# Mutating a minibinder against PilV

The target is the type IV pilus modification protein PilV from Pseudomonas aeruginosa.

Target sequence: MKIRVAPIFIGGASTSDVQRNAAAMLASDLMEIMRADPDAVLNLRAQLREDSVYYKAKGSDFPAAPARCAPLPADAKERLGCWAQQASKDLPGASALLNSQFYICRSPTPGTCDNTKGSAIEIQVAWRAMDGACFNASDSTL

Starting minibinder: HIEKARFYVLPIPSDKAKKPTDKKNYLWLLIPANLEKTAAELMKAAGDRKKAIKIYNEYLKKVKQ

This is the structural model for those sequences.
Amino acid sequence: MKIRVAPIFIGGASTSDVQRNAAAMLASDLMEIMRADPDAVLNLRAQLREDSVYYKAKGSDFPAAPARCAPLPADAKERLGCWAQQASKDLPGASALLNSQFYICRSPTPGTCDNTKGSAIEIQVAWRAMDGACFNASDSTL
Amino acid sequence: HIEKARFYVLPIPSDKAKKPTDKKNYLWLLIPANLEKTAAELMKAAGDRKKAIKIYNEYLKKVKQ
């Protein structure tokens, strides 16, 4: 099995670098989910499908995650729901942005969704830029 | 304040894929959006395996620099 993932450099961590690295890891995880289910993504002519269980429009909801995501479920909708749940854990404030700001679509040019044409799947994730000023007041050890 | 990151996934057949249906031998390329020019070139070249691999290899050289 051959994976060619563009390296995303993770140097010394600032808060912004940490979150951008988490976003890249989430995108890589979604790519691996799709790669393990290639018939849901590619048609018999090696083109991206016009419909796919993995597409998610801006303004729509992700599928609900099942009660357990470990191990990953066999059903594609459930796996995508688990992915979205992980994104909410990994990216601050992302749970409130899943509907409005995340999308997964077929794309013919960067920034454009058109499920009838294009050779790439475009994935957008989002988070609230937490600058570290928000301290968790419930931490009584301090 | 909302920050966003965008990524492009391109499945292309590798040299080992004998048929379009041999999907286990596909390369799956992941390109971050700060390289949108490279992503656009790959999208245009996706039907041409040799051209797509060449563009991707040039991108990898730039990322290392």

All structures here are computed, as is every verdict on whether a mutation strengthens, weakens or preserves binding; nothing is measured.

## The binder's first helix and its strands

The first candidate combines W28F and M43F. The binder's Trp28, on its second strand, lies against the target's Met31, Met34, Arg35 and Val41. Its Met43, on the first helix, rests on the target's Thr109, Pro110 and Ala120, with a backbone hydrogen bond to Ser119. The variant is predicted to associate as readily as the parent (the best design so far, here the starting one). Phe28 keeps the same partners, while Phe43 adds the target's Ser107 and Pro108 but loses the hydrogen bond. Neither mutation is kept.

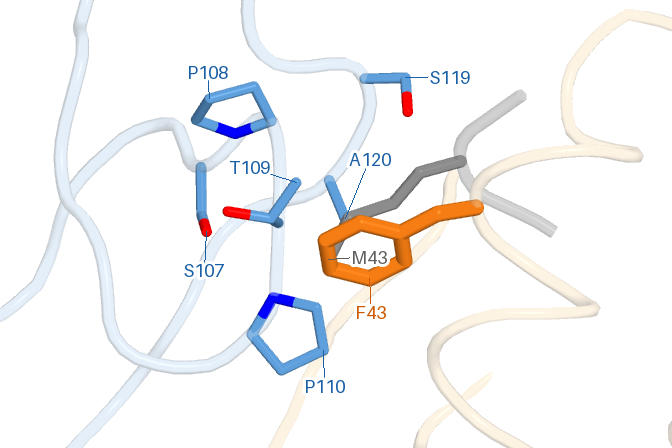
M43F beside the target's Ser107 to Pro110, Ser119 and Ala120, with the old side chain gray, the new one orange and target residues blue. These views use one predicted model apiece and draw its polar contacts as dashes; only those that persist from model to model count as bonds in the text.

M43K puts a charge in place of the same methionine. Scored against the parent, its predicted binding is equivalent. Lys43 leaves the target's Thr109 and Pro110, stays on Ala120 and hydrogen-bonds to the Ser107 backbone, perhaps trading packing for a polar contact.

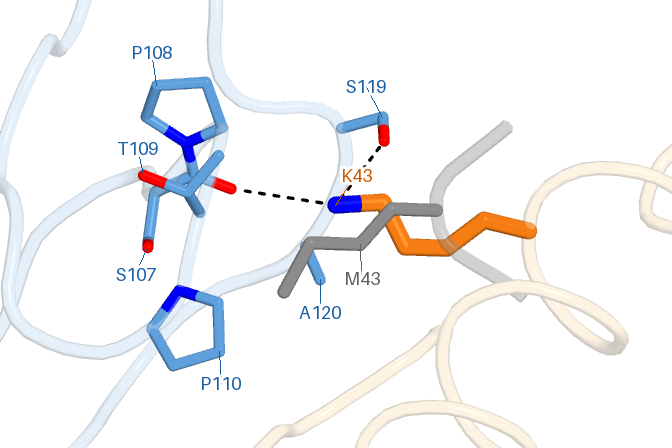
M43K with the target's Ser107, Pro110 and Ala120.

K44H alters the next helix residue, which has no lasting contact with PilV. Binding is expected to be on par with the parent. His44 does not engage the target either.

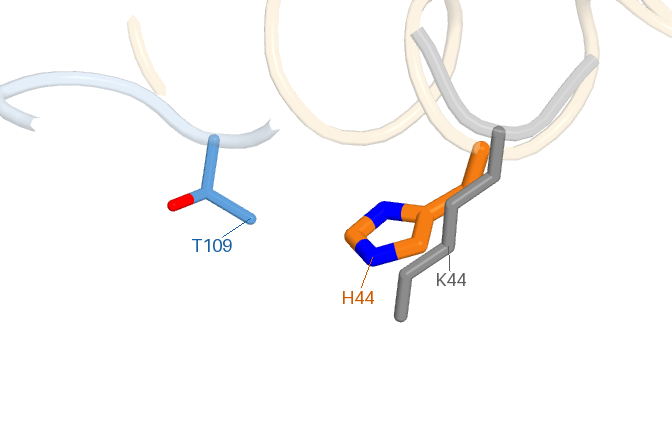
K44H near the target's Thr109.

Next come L42P and V63I. The binder's Leu42 only grazes the target's Ser119, and its Val63, on the second helix, makes no regular contact. The modelled variant associates as readily as the parent. Pro42 forms a backbone hydrogen bond to Ser119 and Ile63 stays out of the interface, with no evident net benefit.

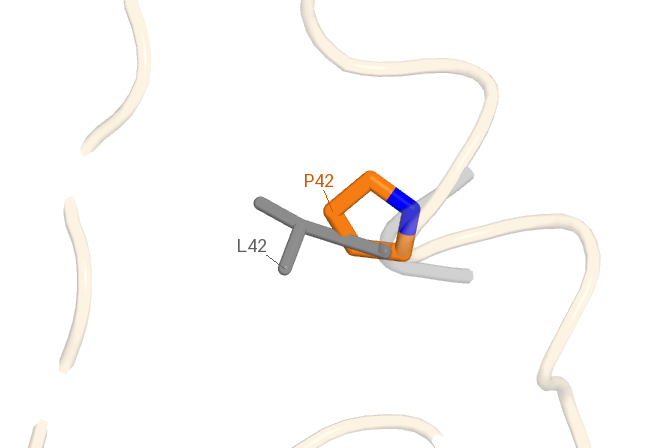
L42P, with no target residue near enough to draw.

E3R and E36D follow. Glu3, on the binder's first strand, forms a salt bridge with the target's Arg20, pairs with the Trp127 backbone and touches Trp127 and Ala129. The binder's Glu36 rests on the target's Pro110. Computed binding is judged equivalent. Arg3 loses the salt bridge but keeps the rest, and Asp36 still reaches Pro110, so the salt bridge appears dispensable.

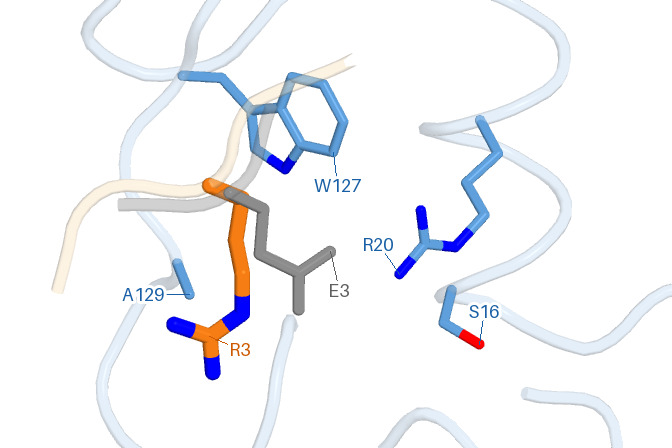
E3R with the target's Ser16, Arg20, Trp127 and Ala129.

M43Y again replaces the methionine lying on the target's Thr109, Pro110 and Ala120. Binding is expected to match the parent's. Tyr43 preserves the old contacts, adds Ser107 and Pro108, and hydrogen-bonds to Ser107. More contacts need not mean a better design.

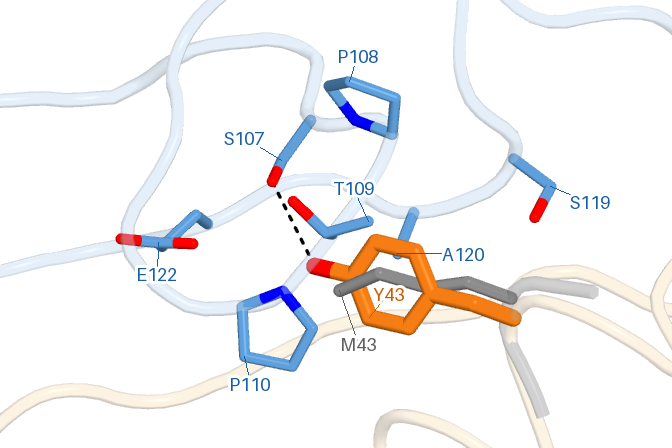
M43Y with the target's Ser107 to Pro110, Ala120 and Glu122.

M43F now replaces that methionine on its own. The variant is predicted to associate as readily as the parent. Phe43 retains the old contacts and adds the target's Pro108, which suggests that this patch accepts varied side chains. The starting design remains the parent.

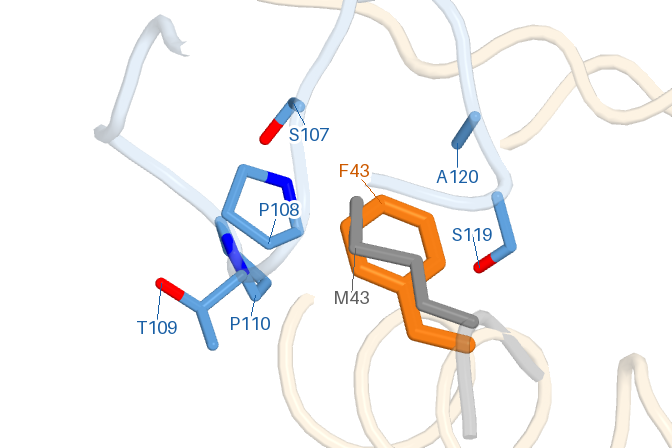
M43F with the target's Ser107 to Pro110, Ser119 and Ala120.

## The middle of the first strand and a binder loop

V9I lengthens a binder side chain that touches the target's Met31 and Met34 while its backbone pairs with Ile121. Scored against the parent, its predicted binding is better. Ile9 keeps the pairing and Met31, and meets Ile123 instead of Met34. Isoleucine shares valine's strand-friendly branching, and its extra carbon probably fills the hydrophobic space between the target's helix and strand more fully. This candidate becomes the parent.

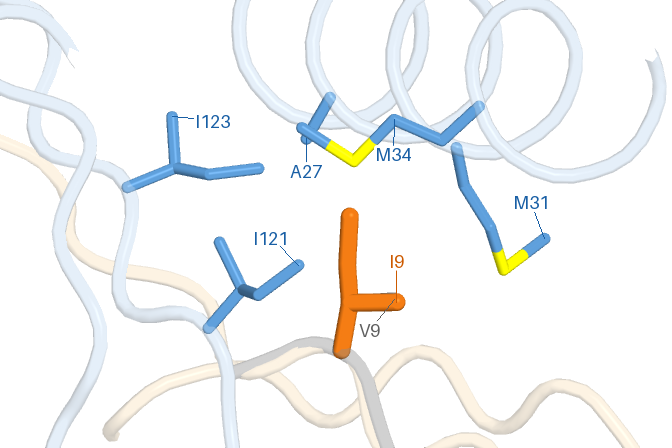
V9I among the target's Ala27, Met31, Met34, Ile121 and Ile123.

N34E changes a binder loop residue with no persistent target contact. Binding is expected to be on par with the parent. Glu34 finds no partner either, and is not kept.

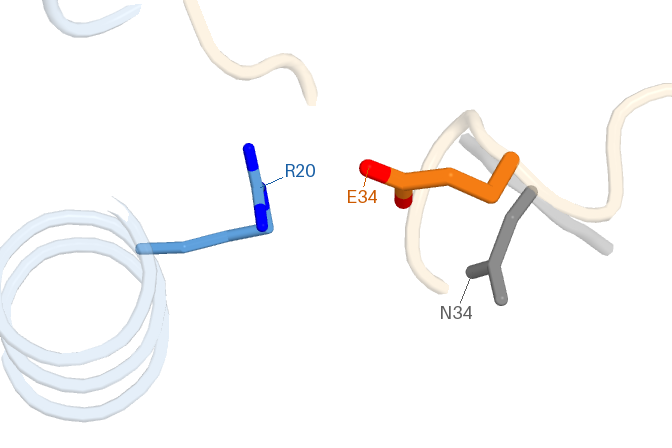
N34E near the target's Arg20.

L10F enlarges the binder residue that rests on the target's Ala120. The variant is predicted to associate less readily than the parent. Phe10 still touches only Ala120, so the contacts do not explain the loss, though a rigid ring may fit poorly here. Leu10 stays.

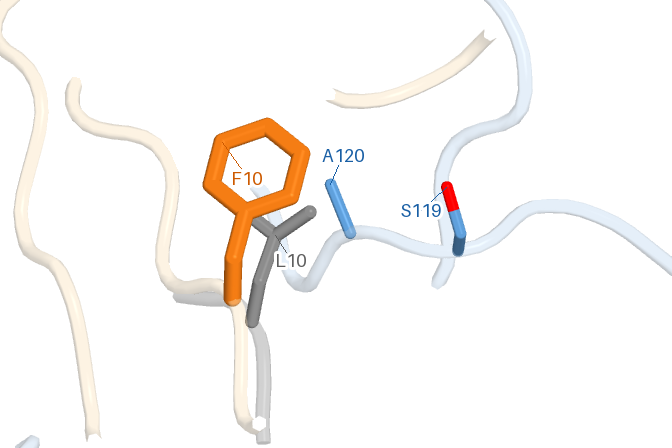
L10F beside the target's Ser119 and Ala120.

## The helix face and the start of the first strand

A39V is paired with M43F. On the binder's helix, Ala39 has no stable target contact, while Met43 lies on the target's Thr109, Pro110 and Ala120. Computed binding is judged better than the parent's. Val39 reaches Pro110, and Phe43 adds Pro108 while giving up the Ser119 hydrogen bond. The binder's Glu36 and Ala40 leave Pro110, and its Tyr8 gains hydrogen bonds to the target's Glu122 and Gly111 backbone.

The two nonpolar side chains plausibly cover this proline-rich loop better together. M43F alone was neutral on the starting design, which hints that Val39 matters, but A39V is never tested alone. Both are carried forward.

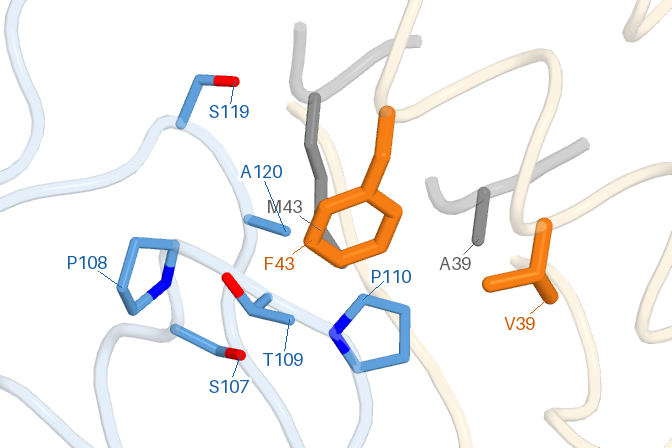
M43F and A39V with the target's Ser107 to Pro110, Ser119 and Ala120.

K4R and F43Y come next. The binder's Lys4 touches the target's Gln124, hydrogen-bonds to Gln101 and, through its backbone, to Arg20, and sits near the like-charged Lys58. Phe43 covers the target's Pro108 to Pro110 and Ala120. Binding is expected to be far weaker than the parent's. Arg4 loses the Arg20 bond and is no longer close to Lys58, while Tyr43 adds packing and a hydrogen bond at Ser107. These shifts hardly explain so large a drop, particularly as tyrosine was tolerated earlier. Both are discarded.

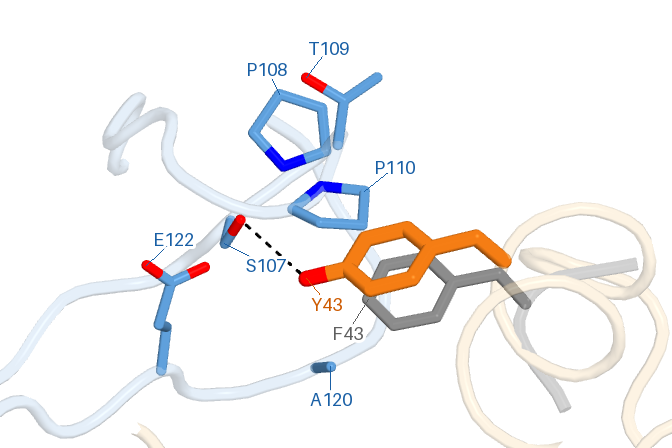
F43Y with the target's Ser107 to Pro110, Ala120 and Glu122.

K4R returns, now with H1F. Lys4 has the contacts just described, and the binder's His1 touches the target's Ala129 and pairs with its backbone. The modelled variant associates as readily as the parent, which stays in place. Phe1 keeps only the backbone bond, and Arg4 holds Arg20, Gln101 and Gln124. Arginine can therefore be tolerated, so the previous loss may reflect Tyr43 in its new surroundings, or the combination.

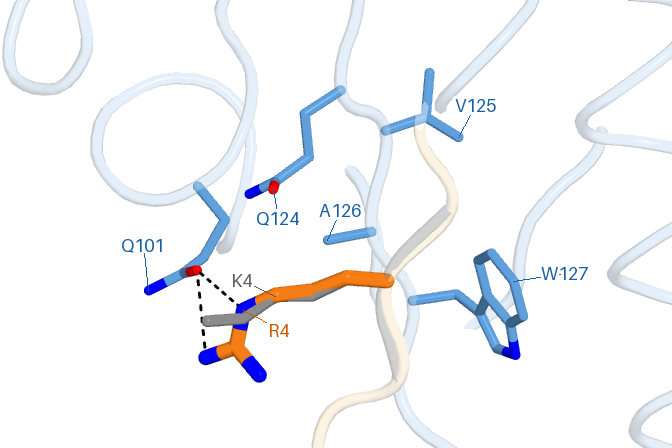
K4R with the target's Gln101 and Gln124 to Trp127.

A5S accompanies F43W. The binder's Ala5 pairs with the target's Val125 backbone and touches Trp127, while Phe43 covers the loop around Pro110. Scored against the parent, predicted binding is far worse. Ser5 adds a hydrogen bond to the target's Arg20. Trp43 gains Ser107 and a bond to the Pro108 backbone, but both it and the binder's Val39 lose Pro110. The bulky ring may pry the helix off that proline, or a hydroxyl may be unwelcome beside Trp127; this candidate cannot separate the two. Neither is kept.

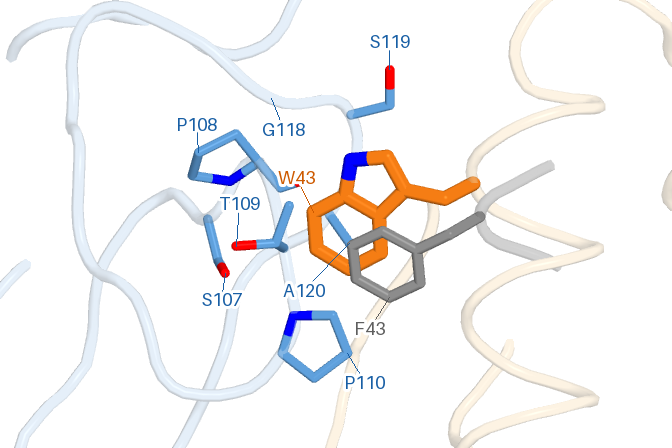
F43W with the target's Ser107 to Pro110 and Gly118 to Ala120.

## The binder's amino terminus and the target's helix

E3G and W28F remove the glutamate that bridges to the target's Arg20 and shrink the ring on its Met31, Met34, Arg35 and Val41. Binding is expected to be on par with the parent, which is retained. Gly3 keeps only its backbone pairing with Trp127, and Phe28 keeps the tryptophan's partners. Again, position 3 seems to need little from its side chain.

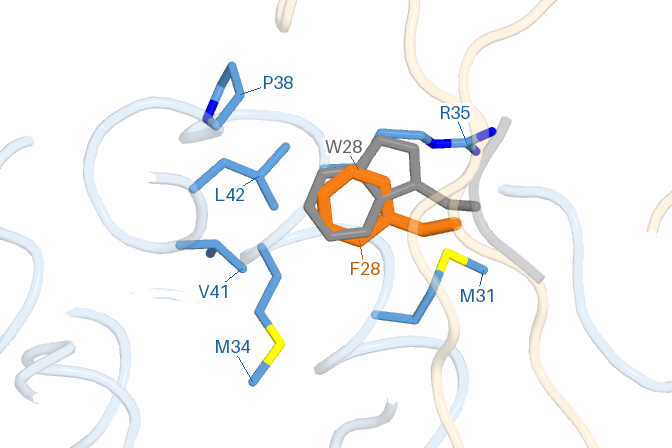
W28F with the target's Met31, Met34, Arg35, Pro38, Val41 and Leu42.

I2P is combined with W28Y. The binder's Ile2, just before the first strand, touches the target's Leu97, and Trp28 lies on the same patch around Met31. The variant is predicted to associate more readily than the parent. Pro2 reaches both Leu97 and Gln101, Tyr28 keeps its partners except Val41, and the binder's His1 loses its backbone bond to Ala129. Proline may stiffen the entry to the strand, and tyrosine may suit a patch bordered by Arg35, but neither is tested alone. This becomes the parent.

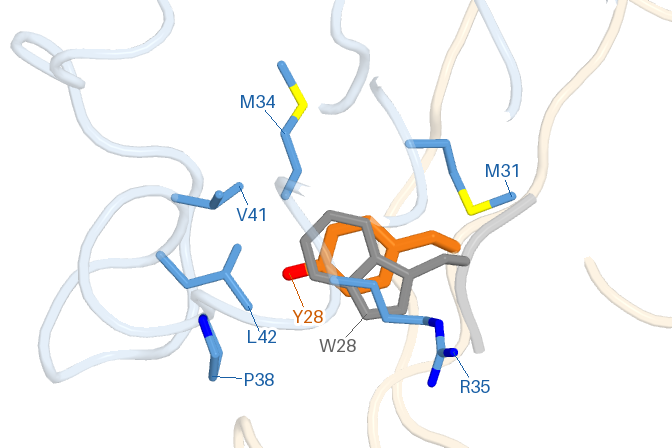
W28Y with the target's Met31, Met34, Arg35, Pro38, Val41 and Leu42.

F7L comes with K64Y. The binder's Phe7 lies across the target's helical Ala23, Ala24 and Ala27 and pairs with the Ile123 backbone, while its Lys64 has no steady partner. Computed binding is judged worse. Leu7 loses Ala23, and Tyr64 merely brushes the target's Pro7 and Ile8. Alanines leave a flat surface that a ring probably covers better, although K64Y may contribute to the loss. The parent stands.

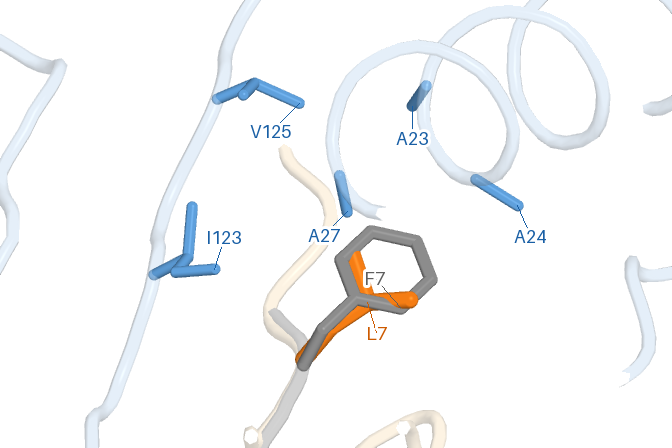
F7L with the target's Ala23, Ala24, Ala27, Ile123 and Val125.

F7D and L10A replace that same ring with an acid and shorten the leucine on the target's Ala120. Binding is expected to be far weaker than the parent's. The complex cannot be modelled reliably, so new contacts are unknown. Placing a charge on a nonpolar surface while removing nearby packing is a plausible cause. Both mutations are rejected.

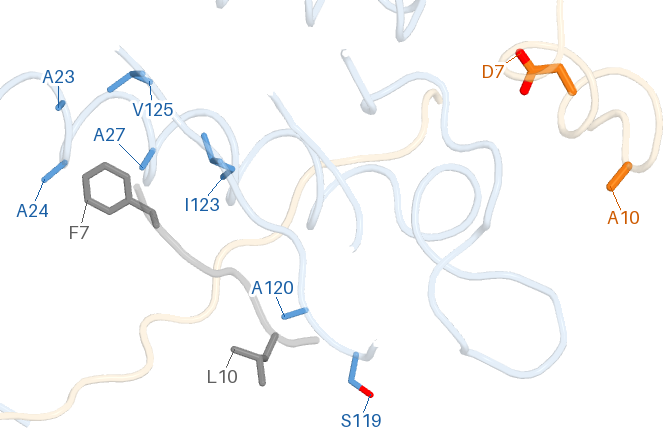
F7D and L10A, laid onto the parent's pose, with the target's Ala23, Ala24, Ala27, Ser119, Ala120, Ile123 and Val125.

## What PilV asks of a binder

The best design carries I2P, V9I, W28Y, A39V and M43F. It is predicted to bind far better than the starting design, with a confidently modelled interface.

Final minibinder: HPEKARFYILPIPSDKAKKPTDKKNYLYLLIPANLEKTVAELFKAAGDRKKAIKIYNEYLKKVKQ

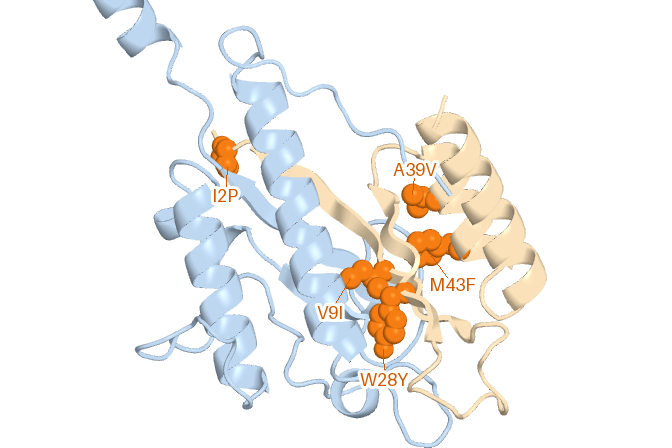
The final complex, with the target pale blue, the binder pale orange and side chains that differ from the start as orange spheres.

The predictions favor a binder strand whose residues 3, 5, 7 and 9 pair with the target's backbone at Trp127, Val125, Ile123 and Ile121. Along it, they favor phenylalanine at 7 over the target's alanines, isoleucine at 9 between Met31 and Ile123, and leucine rather than phenylalanine at 10. Ile9 is the only gain traced to a single mutation.

Two pairs are also favored: the binder's Val39 with Phe43, as nonpolar cover for the target's Pro110 loop, and its Pro2 with Tyr28, by the target's Leu97 and Met31 respectively. Every ring tried at 28 keeps contact with the target's Met31, Met34 and Arg35. The binder's Arg6 and Lys23 supply salt bridges to the target's Glu122 and Asp39, though neither is varied, while the bridge from position 3 appears optional.

The predictions disfavor a smaller or charged residue at 7, serine at 5, and tyrosine or tryptophan at 43 once Val39 is present, although each warning comes from a double mutation. Changes that make no new target contact, as at binder positions 34, 44 and 63, bring no predicted gain.